The target is a probable lipoprotein from Bacteroidota.

Target sequence: MEKLKFTLLSLCFVLFSCKNDMKFEKSGWNQKGDLNSYKNRENMLEDLTNNHKLKGISYSKVIDLLGLPENYSDEKFNTLSYNIVTEYGNDIDPVYIKILEIKLTKDSIVENYKIVEIEN

Starting nanobody, numbered sequentially: QVQLQESGGGLVQAGGSLRLSCAASGNISSINIMGWYRQAPGKEREFVASITSSGRTFYADSVKGRFTISRDNAKNTVYLQMNSLKPEDTAVYYCAVVVDISPRGIIGDPYWGQGTQVTVSS

Predicted complex (target, then binder):
């Protein structure tokens, strides 16, 4: 009974750890991988969005936390974009992009955020 | 690759002014965001100001009203006009730029300068 409970708990911990187990930290978030990709952003995303209060903080605090965004969109009005996943396939342009979009009020305060996926 | 060349740092008395410049060169299609960070000894690097390609500006609370960021898109150059300087503004100032690497401008590649020293004496 106790041996089975321990084994089951250990298995669940391992499976959970392999998916979205990374605690957010600034240095890991900005660690580069290949082709301007980020090594850890996808694995940190759940911790970031669940355990760090993004809504209501200022632009300067977003930048202190996450670094410079990869894009600021005039078309989407006051929207910052952080690349989470970029997959190129056999193309120069990406075939799949996962982005954290952070929308700011006109006073540069985080209004909301969302995860955006773009497939080609 | 992209190279960043910072200039304009130096020693100034409190209440004085300095103007920093940072020119980006190399294989650049376009630049989305340009900005300035600073790092004082024993402290973490902190955000100072940034400016988008459309000219929208952002400032840290500690510099708002005293510092003005601007950019010249034709020269790929960002400027930081620093007025009413205080001893607590003493730091190495780093420029940073995000270069667009996709035709749609969705994907950026950040680059950092080597830094320029600003020292404000009391």
């Amino acid at each position: 009974m106790e041996k089975l409970k321990f084994t089951l708990l250990s298995l669940c911990f391992v499976l959970f750890s392999c998916k979205n187990d990374m605690k957010f930290e600034k240095s890991g978030w900005n660690q580069k991988g290949d082709l301007n990709s980020y090594k850890n952003r996808e694995n940190m995303l759940e911790d970031l969005t669940n355990n760090h209060k993004l809504k209501g903080i200022s632009y300067s605090k977003v930048i202190d936390l996450l670094g410079l965004p990869e894009n600021y969109s005039d078309e989407k009005f006051n929207t910052l974009s952080y690349n989470i996943v970029t997959e190129y396939g056999n193309d120069i342009d990406p075939v799949y992009i996962k982005i954290l979009e952070i929308k700011l009020t006109k006073d540069s305060i985080v209004e909301n955020y969302k995860i955006v996926e773009i497939e080609n | 690759q992209v190279q960043l060349q910072e200039s304009g740092g130096g020693l100034v008395q409190a209440g004085g002014s300095l103007r920093l410049s940072c020119a980006a060169s190399g294989n650049i299609s376009s630049i989305n965001i340009m900005g300035w960070y600073r790092q004082a000894p024993g402290k973490e690097r902190e955000f100072v100001a940034s400016i988008t390609s459309s000219g929208r500006t952002f400032y840290a609370d500690s510099v708002k009203g005293r510092f003005t960021i601007s950019r010249d898109n034709a020269k790929n150059t960002v400027y930081l006009q620093m007025n009413s300087l205080k001893p607590e503004d003493t730091a190495v100032y780093y420029c940073a730029v995000v270069v667009d690497i996709s035709p749609r401008g969705i994907i950026g590649d950040p680059y950092w300068g080597q830094g320029t020293q600003v020292t404000v004496s009391s």

Every structure and binding outcome here is a computer prediction rather than a measurement.

## Position 32

The binder's Asn32, in CDR1, hydrogen-bonds to target Asn71 and the backbone of Tyr72. What happens on mutating asparagine 32 to leucine?

Computed binding goes down, and the starting design stays. The candidate cannot be placed reliably on the target, so leucine's inability to form side-chain hydrogen bonds is only a possible cause.

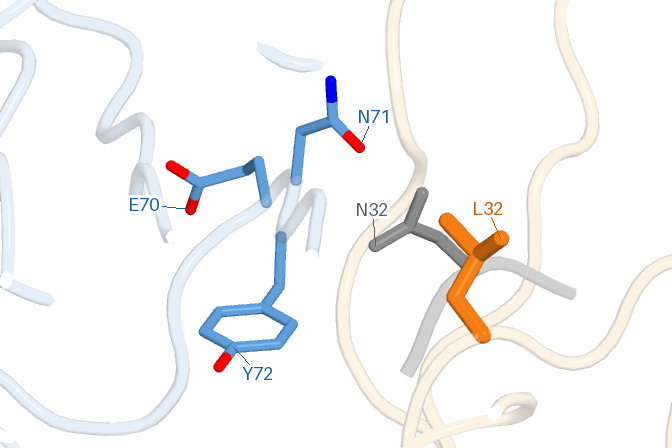
Asparagine 32 (old side chain, gray) to leucine (new, orange), with target Glu70, Asn71 and Tyr72 (blue). Only one of the repeated predictions is pictured each time, with dashes for its possible hydrogen bonds; some don't hold up in repeat predictions, and the text doesn't count them.

## Position 58

In CDR2, Phe58 rests against target Tyr59, Tyr72, Leu104 and Ser108. How does phenylalanine 58 to isoleucine fare?

It comes out behind in the prediction and is dropped. No dependable bound structure emerges to show why.

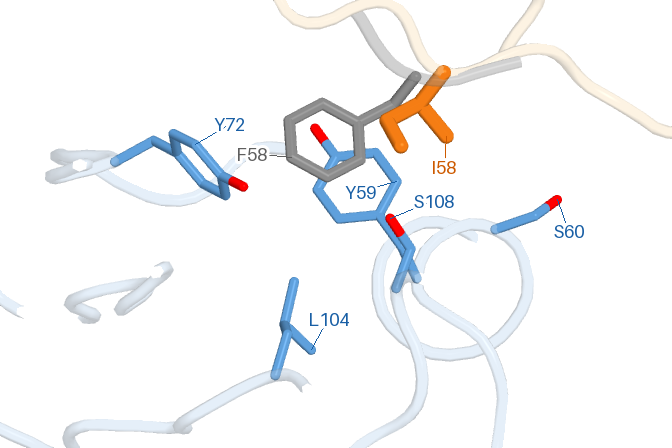
Phenylalanine 58 to isoleucine, with target Tyr59, Tyr72, Leu104 and Ser108.

## Positions 105 and 110

In CDR3, Gly105 grazes target Asn71, and Pro110 lies against target Lys32. What follows from glycine 105 to leucine plus proline 110 to glutamine?

The pair is expected to help, and this candidate becomes the running best. Leu105 meets target Pro94 and Ile97, while Gln110 hydrogen-bonds to the backbone of target Leu68. The nonpolar contact, the new bond or both could be responsible.

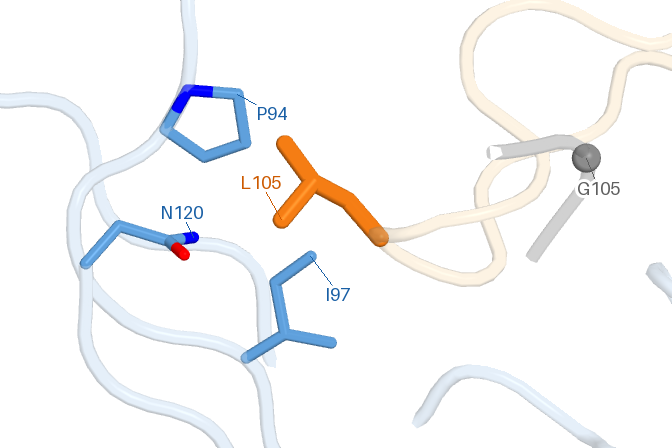
Glycine 105 to leucine near target Pro94 and Ile97, with the old binder overlaid on the new pose.

## Positions 100, 104 and 109

The binder's Asp100 and Arg104 skim target Asn71 and Asn120 respectively, and Asp109 forms a salt bridge with target Lys32. What comes of aspartate 100 to threonine, arginine 104 to tyrosine and aspartate 109 to asparagine?

Computed binding stays about level, so none is kept. Thr100 and Tyr104 make no lasting contact, while Asn109 hydrogen-bonds to target Lys32 and Asn36, perhaps offsetting the lost salt bridge.

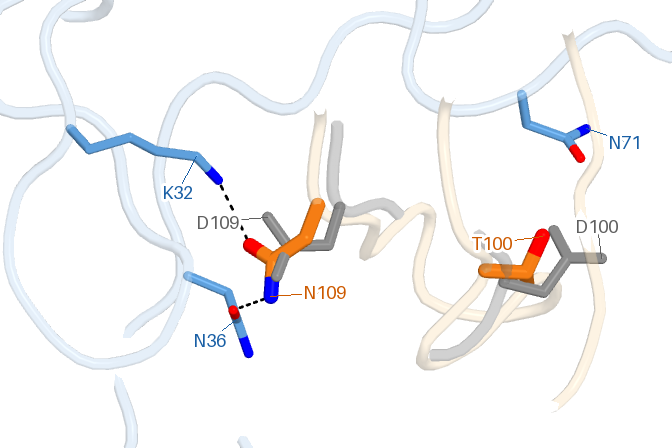
Aspartate 109 to asparagine and aspartate 100 to threonine, with target Lys32, Asn36 and Asn71.

## Positions 30, 105 and 110

The binder's Ser30 has no stable partner, Leu105 contacts target Pro94 and Ile97, and Gln110 bonds to the backbone of target Leu68. How do serine 30 to arginine, leucine 105 to glycine and glutamine 110 to proline fare together?

They are expected to hurt and are discarded. Arg30 finds no partner, Gly105 makes a backbone hydrogen bond to target Asn71, and Pro110 only brushes the surface. Undoing the earlier pair probably explains the decline.

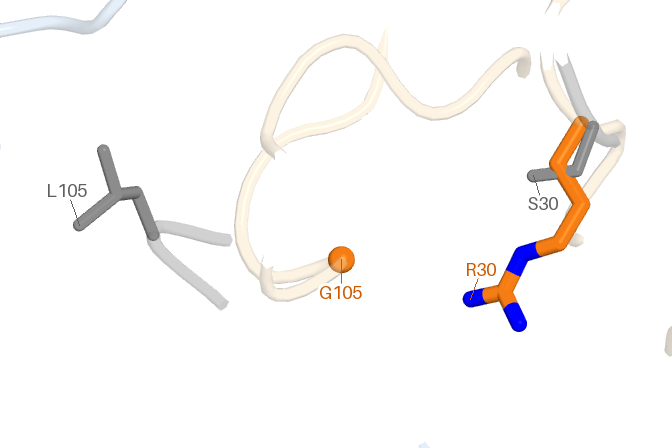
Leucine 105 to glycine and serine 30 to arginine, with the old binder overlaid on the new pose.

## Positions 29 and 105

The binder's Ser29 makes no consistent contact, while Leu105 sits on target Pro94 and Ile97. What about serine 29 to phenylalanine with leucine 105 to glycine?

The prediction puts this candidate behind the running best. Phe29 stays unengaged, and the Gly105 backbone again bonds to target Asn71. Since Gln110 is retained this time, losing leucine's nonpolar contact is the likeliest cause.

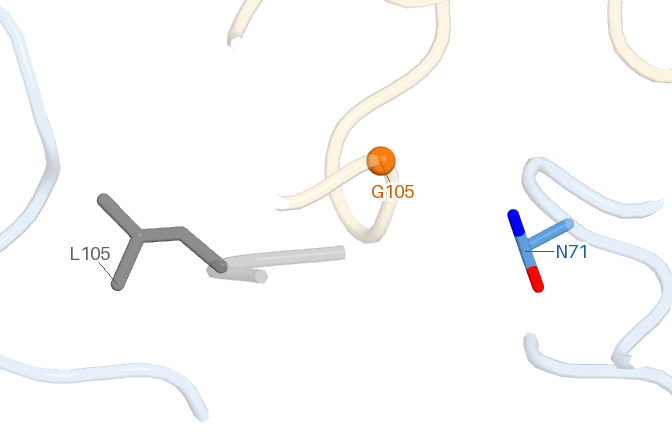
Leucine 105 to glycine near target Asn71, with the old binder overlaid on the new pose.

## Positions 58 and 109

The binder's Phe58 touches target Tyr59, Tyr72 and Ser108, and Asp109 pairs with target Lys32. What do phenylalanine 58 to tyrosine and aspartate 109 to lysine do?

Together they lower computed binding, and neither is kept. Tyr58 hydrogen-bonds to target Tyr72, while Lys109 lies against target Asn36 without the salt bridge. A positive charge near target Lys32 may be unfavorable, though neither mutation is tested alone.

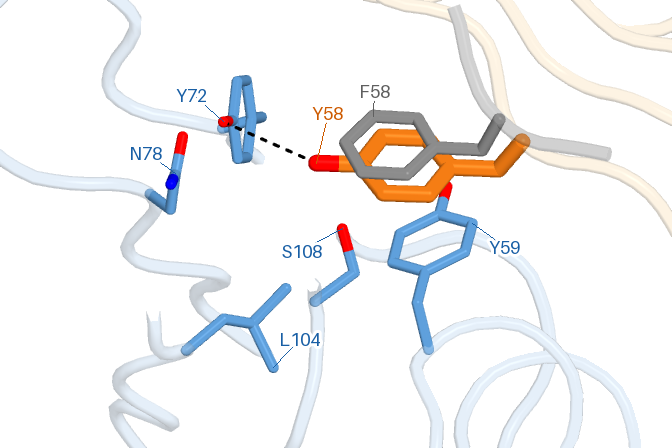
Phenylalanine 58 to tyrosine, with target Tyr59, Tyr72 and Ser108.

## Position 110

The binder's Gln110 hydrogen-bonds to the backbone of target Leu68. Is glutamine 110 to tyrosine expected to help or hurt?

It is expected to hurt, so glutamine stays. Tyr110 bonds to the same backbone and also presses against target Gly67 and Leu68. These added contacts leave the decline unexplained.

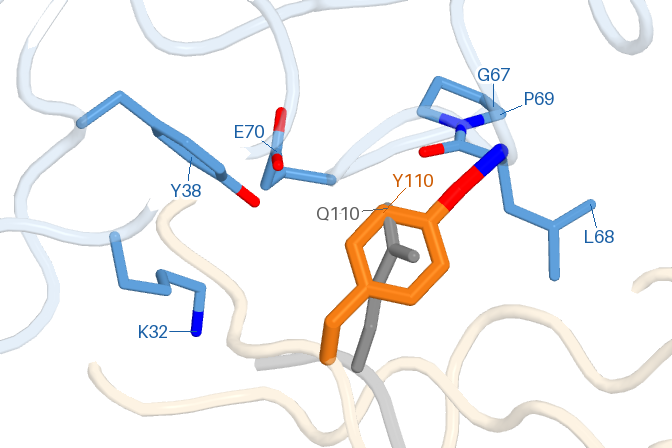
Glutamine 110 to tyrosine, with target Lys32, Tyr38, Gly67 and Leu68.

## Position 106

In CDR3, Ile106 leans on target Asn71. Does isoleucine 106 to leucine make a difference?

Computed binding goes up, giving a new running best. Leu106 keeps that contact and also reaches target Ser81 and Ile99. The two side chains are equal in size, so branching farther from the backbone probably fits this surface better.

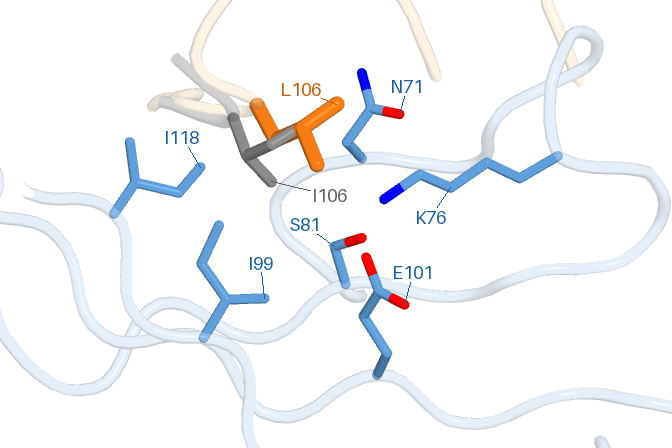
Isoleucine 106 to leucine, with target Asn71, Ser81 and Ile99.

## Position 96

At the base of CDR3, Ala96 only just reaches target Leu68. What is the effect of alanine 96 to tryptophan?

This candidate falls behind in the prediction and is set aside. Trp96 lies against target Leu68, but binder Ile33 loses target Pro69, Val98 loses target Leu68, and Glu44 loses its salt bridge to target Lys26. The bulky ring may disturb how the binder sits.

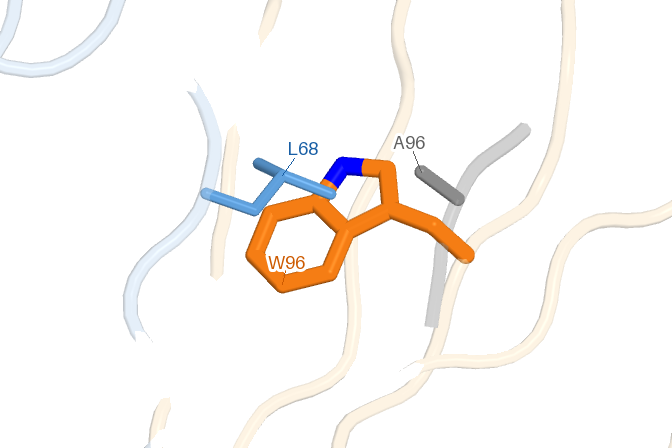
Alanine 96 to tryptophan, with target Leu68.

## Position 54

In CDR2, Ser54 hydrogen-bonds to target Asp74. How does serine 54 to glycine compare?

Predicted binding is essentially unchanged, and serine stays. Gly54 hardly reaches target Asp74, suggesting that the bond contributes little.

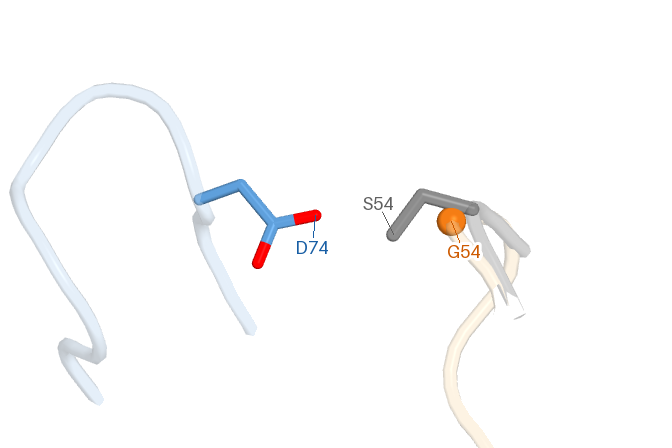
Serine 54 to glycine, with target Asp74.

## Position 105

The binder's Leu105 covers target Pro94 and Ile97. What happens with leucine 105 to valine?

Computed binding drops, so leucine remains. Val105 touches the same residues, but its shorter side chain may fit them less snugly.

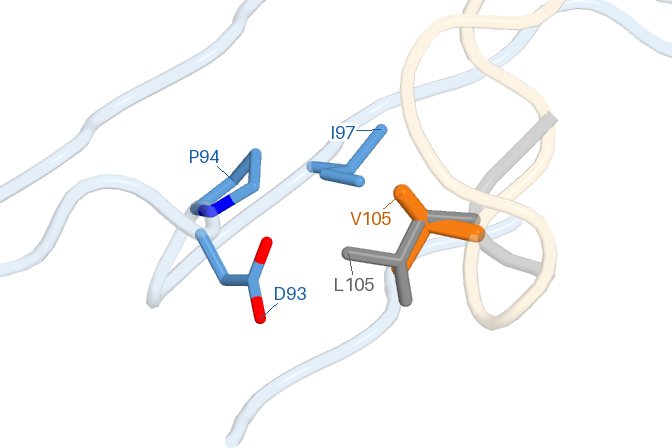
Leucine 105 to valine, with target Asp93, Pro94 and Ile97.

## Positions 53 and 98

The binder's Ser53 grazes target Asp74, and Val98 rests on target Leu68 and Glu70. Where do serine 53 to asparagine and valine 98 to threonine leave the candidate?

It comes out behind in the prediction, and both are dropped. Asn53 has no stable partner, Thr98 keeps valine's contacts, and Leu105 loses target Ile97. That loss may matter, but it cannot be assigned to either mutation.

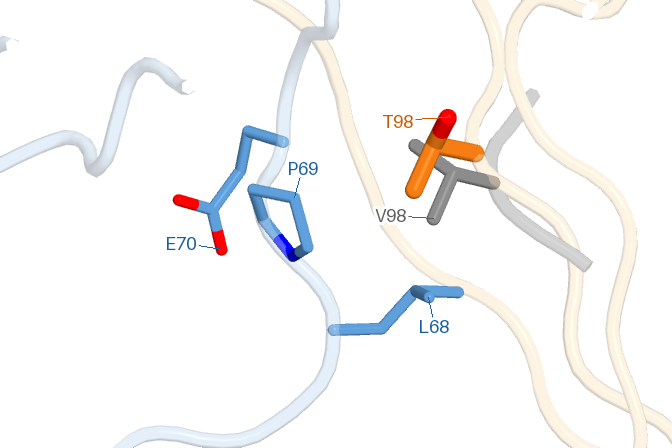
Valine 98 to threonine, with target Leu68, Pro69 and Glu70.

## Position 58 again

The binder's Phe58 still contacts target Tyr59, Tyr72 and Ser108. What does phenylalanine 58 to valine do?

It comes out ahead in the prediction and joins the running best. Val58 touches target Tyr59 and Ser60. Framework Tyr37 gains a hydrogen bond to the backbone of target Ile63, while binder Ser50 loses one to target Tyr59. The binder may settle differently, though this does not explain why the similar isoleucine fares worse in the starting design.

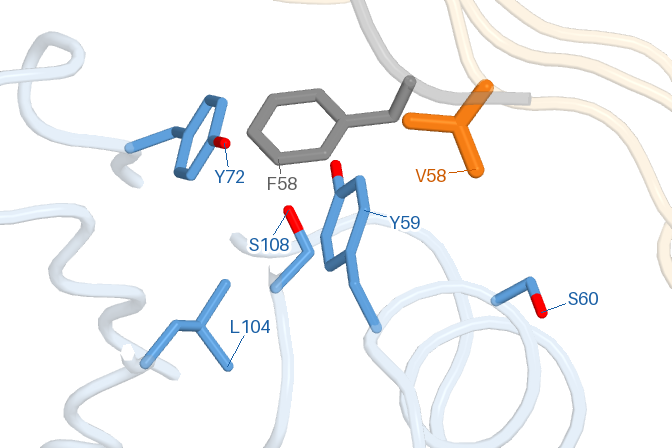
Phenylalanine 58 to valine, with target Tyr59, Ser60 and Tyr72.

## Positions 30, 98 and 109

The binder's Ser30 is unengaged, Val98 contacts target Leu68, Pro69 and Glu70, and Asp109 pairs with target Lys32 and touches Asn36. What results from serine 30 to arginine, valine 98 to threonine and aspartate 109 to glutamate?

Computed binding rises, and all three are kept. Arg30 skims target Asp74, Thr98 adds a hydrogen bond to the backbone of target Pro69, and Glu109 keeps the salt bridge while lying along target Lys32 and Asn36. Glutamate's longer reach or the new bond may contribute. Arg30 and Thr98 each also appear in a losing candidate, and no mutation is isolated here.

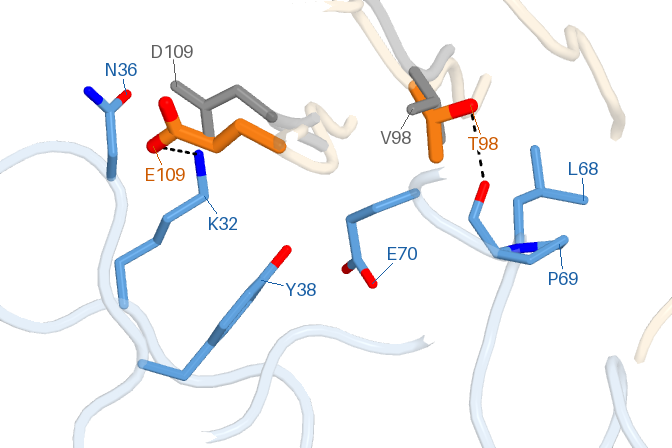
Valine 98 to threonine and aspartate 109 to glutamate, with target Lys32, Asn36, Leu68, Pro69 and Glu70.

## What the predictions favor

The overall best design: QVQLQESGGGLVQAGGSLRLSCAASGNISRINIMGWYRQAPGKEREFVASITSSGRTVYADSVKGRFTISRDNAKNTVYLQMNSLKPEDTAVYYCAVTVDISPRLLIGEQYWGQGTQVTVSS

It comes out far ahead of the start in predicted binding, with a confidently modelled interface. It carries Arg30, Val58, Thr98, Leu105, Leu106, Glu109 and Gln110.

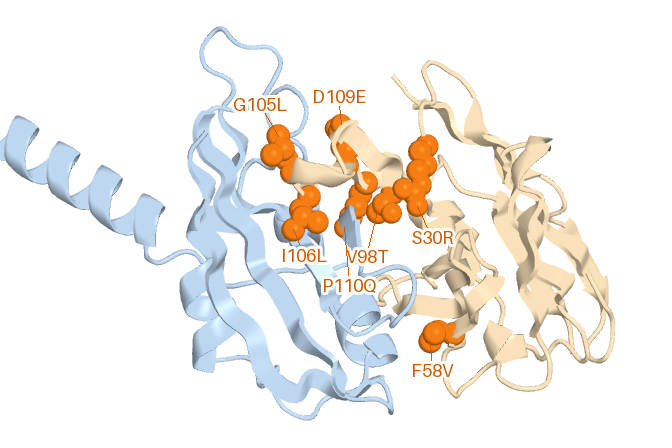
The final complex, with the target pale blue, the binder pale orange and the mutated side chains as orange spheres.

In CDR3, the predictions favor leucine at 105 against target Pro94 and Ile97, and leucine at 106 against target Asn71 and Ile99. They favor combinations with an acidic residue at 109 facing target Lys32, and with threonine at 98 and glutamine at 110 bonding to the target backbone around Leu68 and Pro69.

Elsewhere, they prefer valine at 58 beside target Tyr59 and Ser60, and asparagine at 32 beside target Glu70 and Tyr72. Binder Ile33, Tyr37, Phe47 and Ile107 also line the modelled interface, though they are never varied.

The predictions disfavor leucine at 32, a shorter side chain at 105, large rings at 96 or 110 and, less certainly, isoleucine at 58 or a positive charge at 109.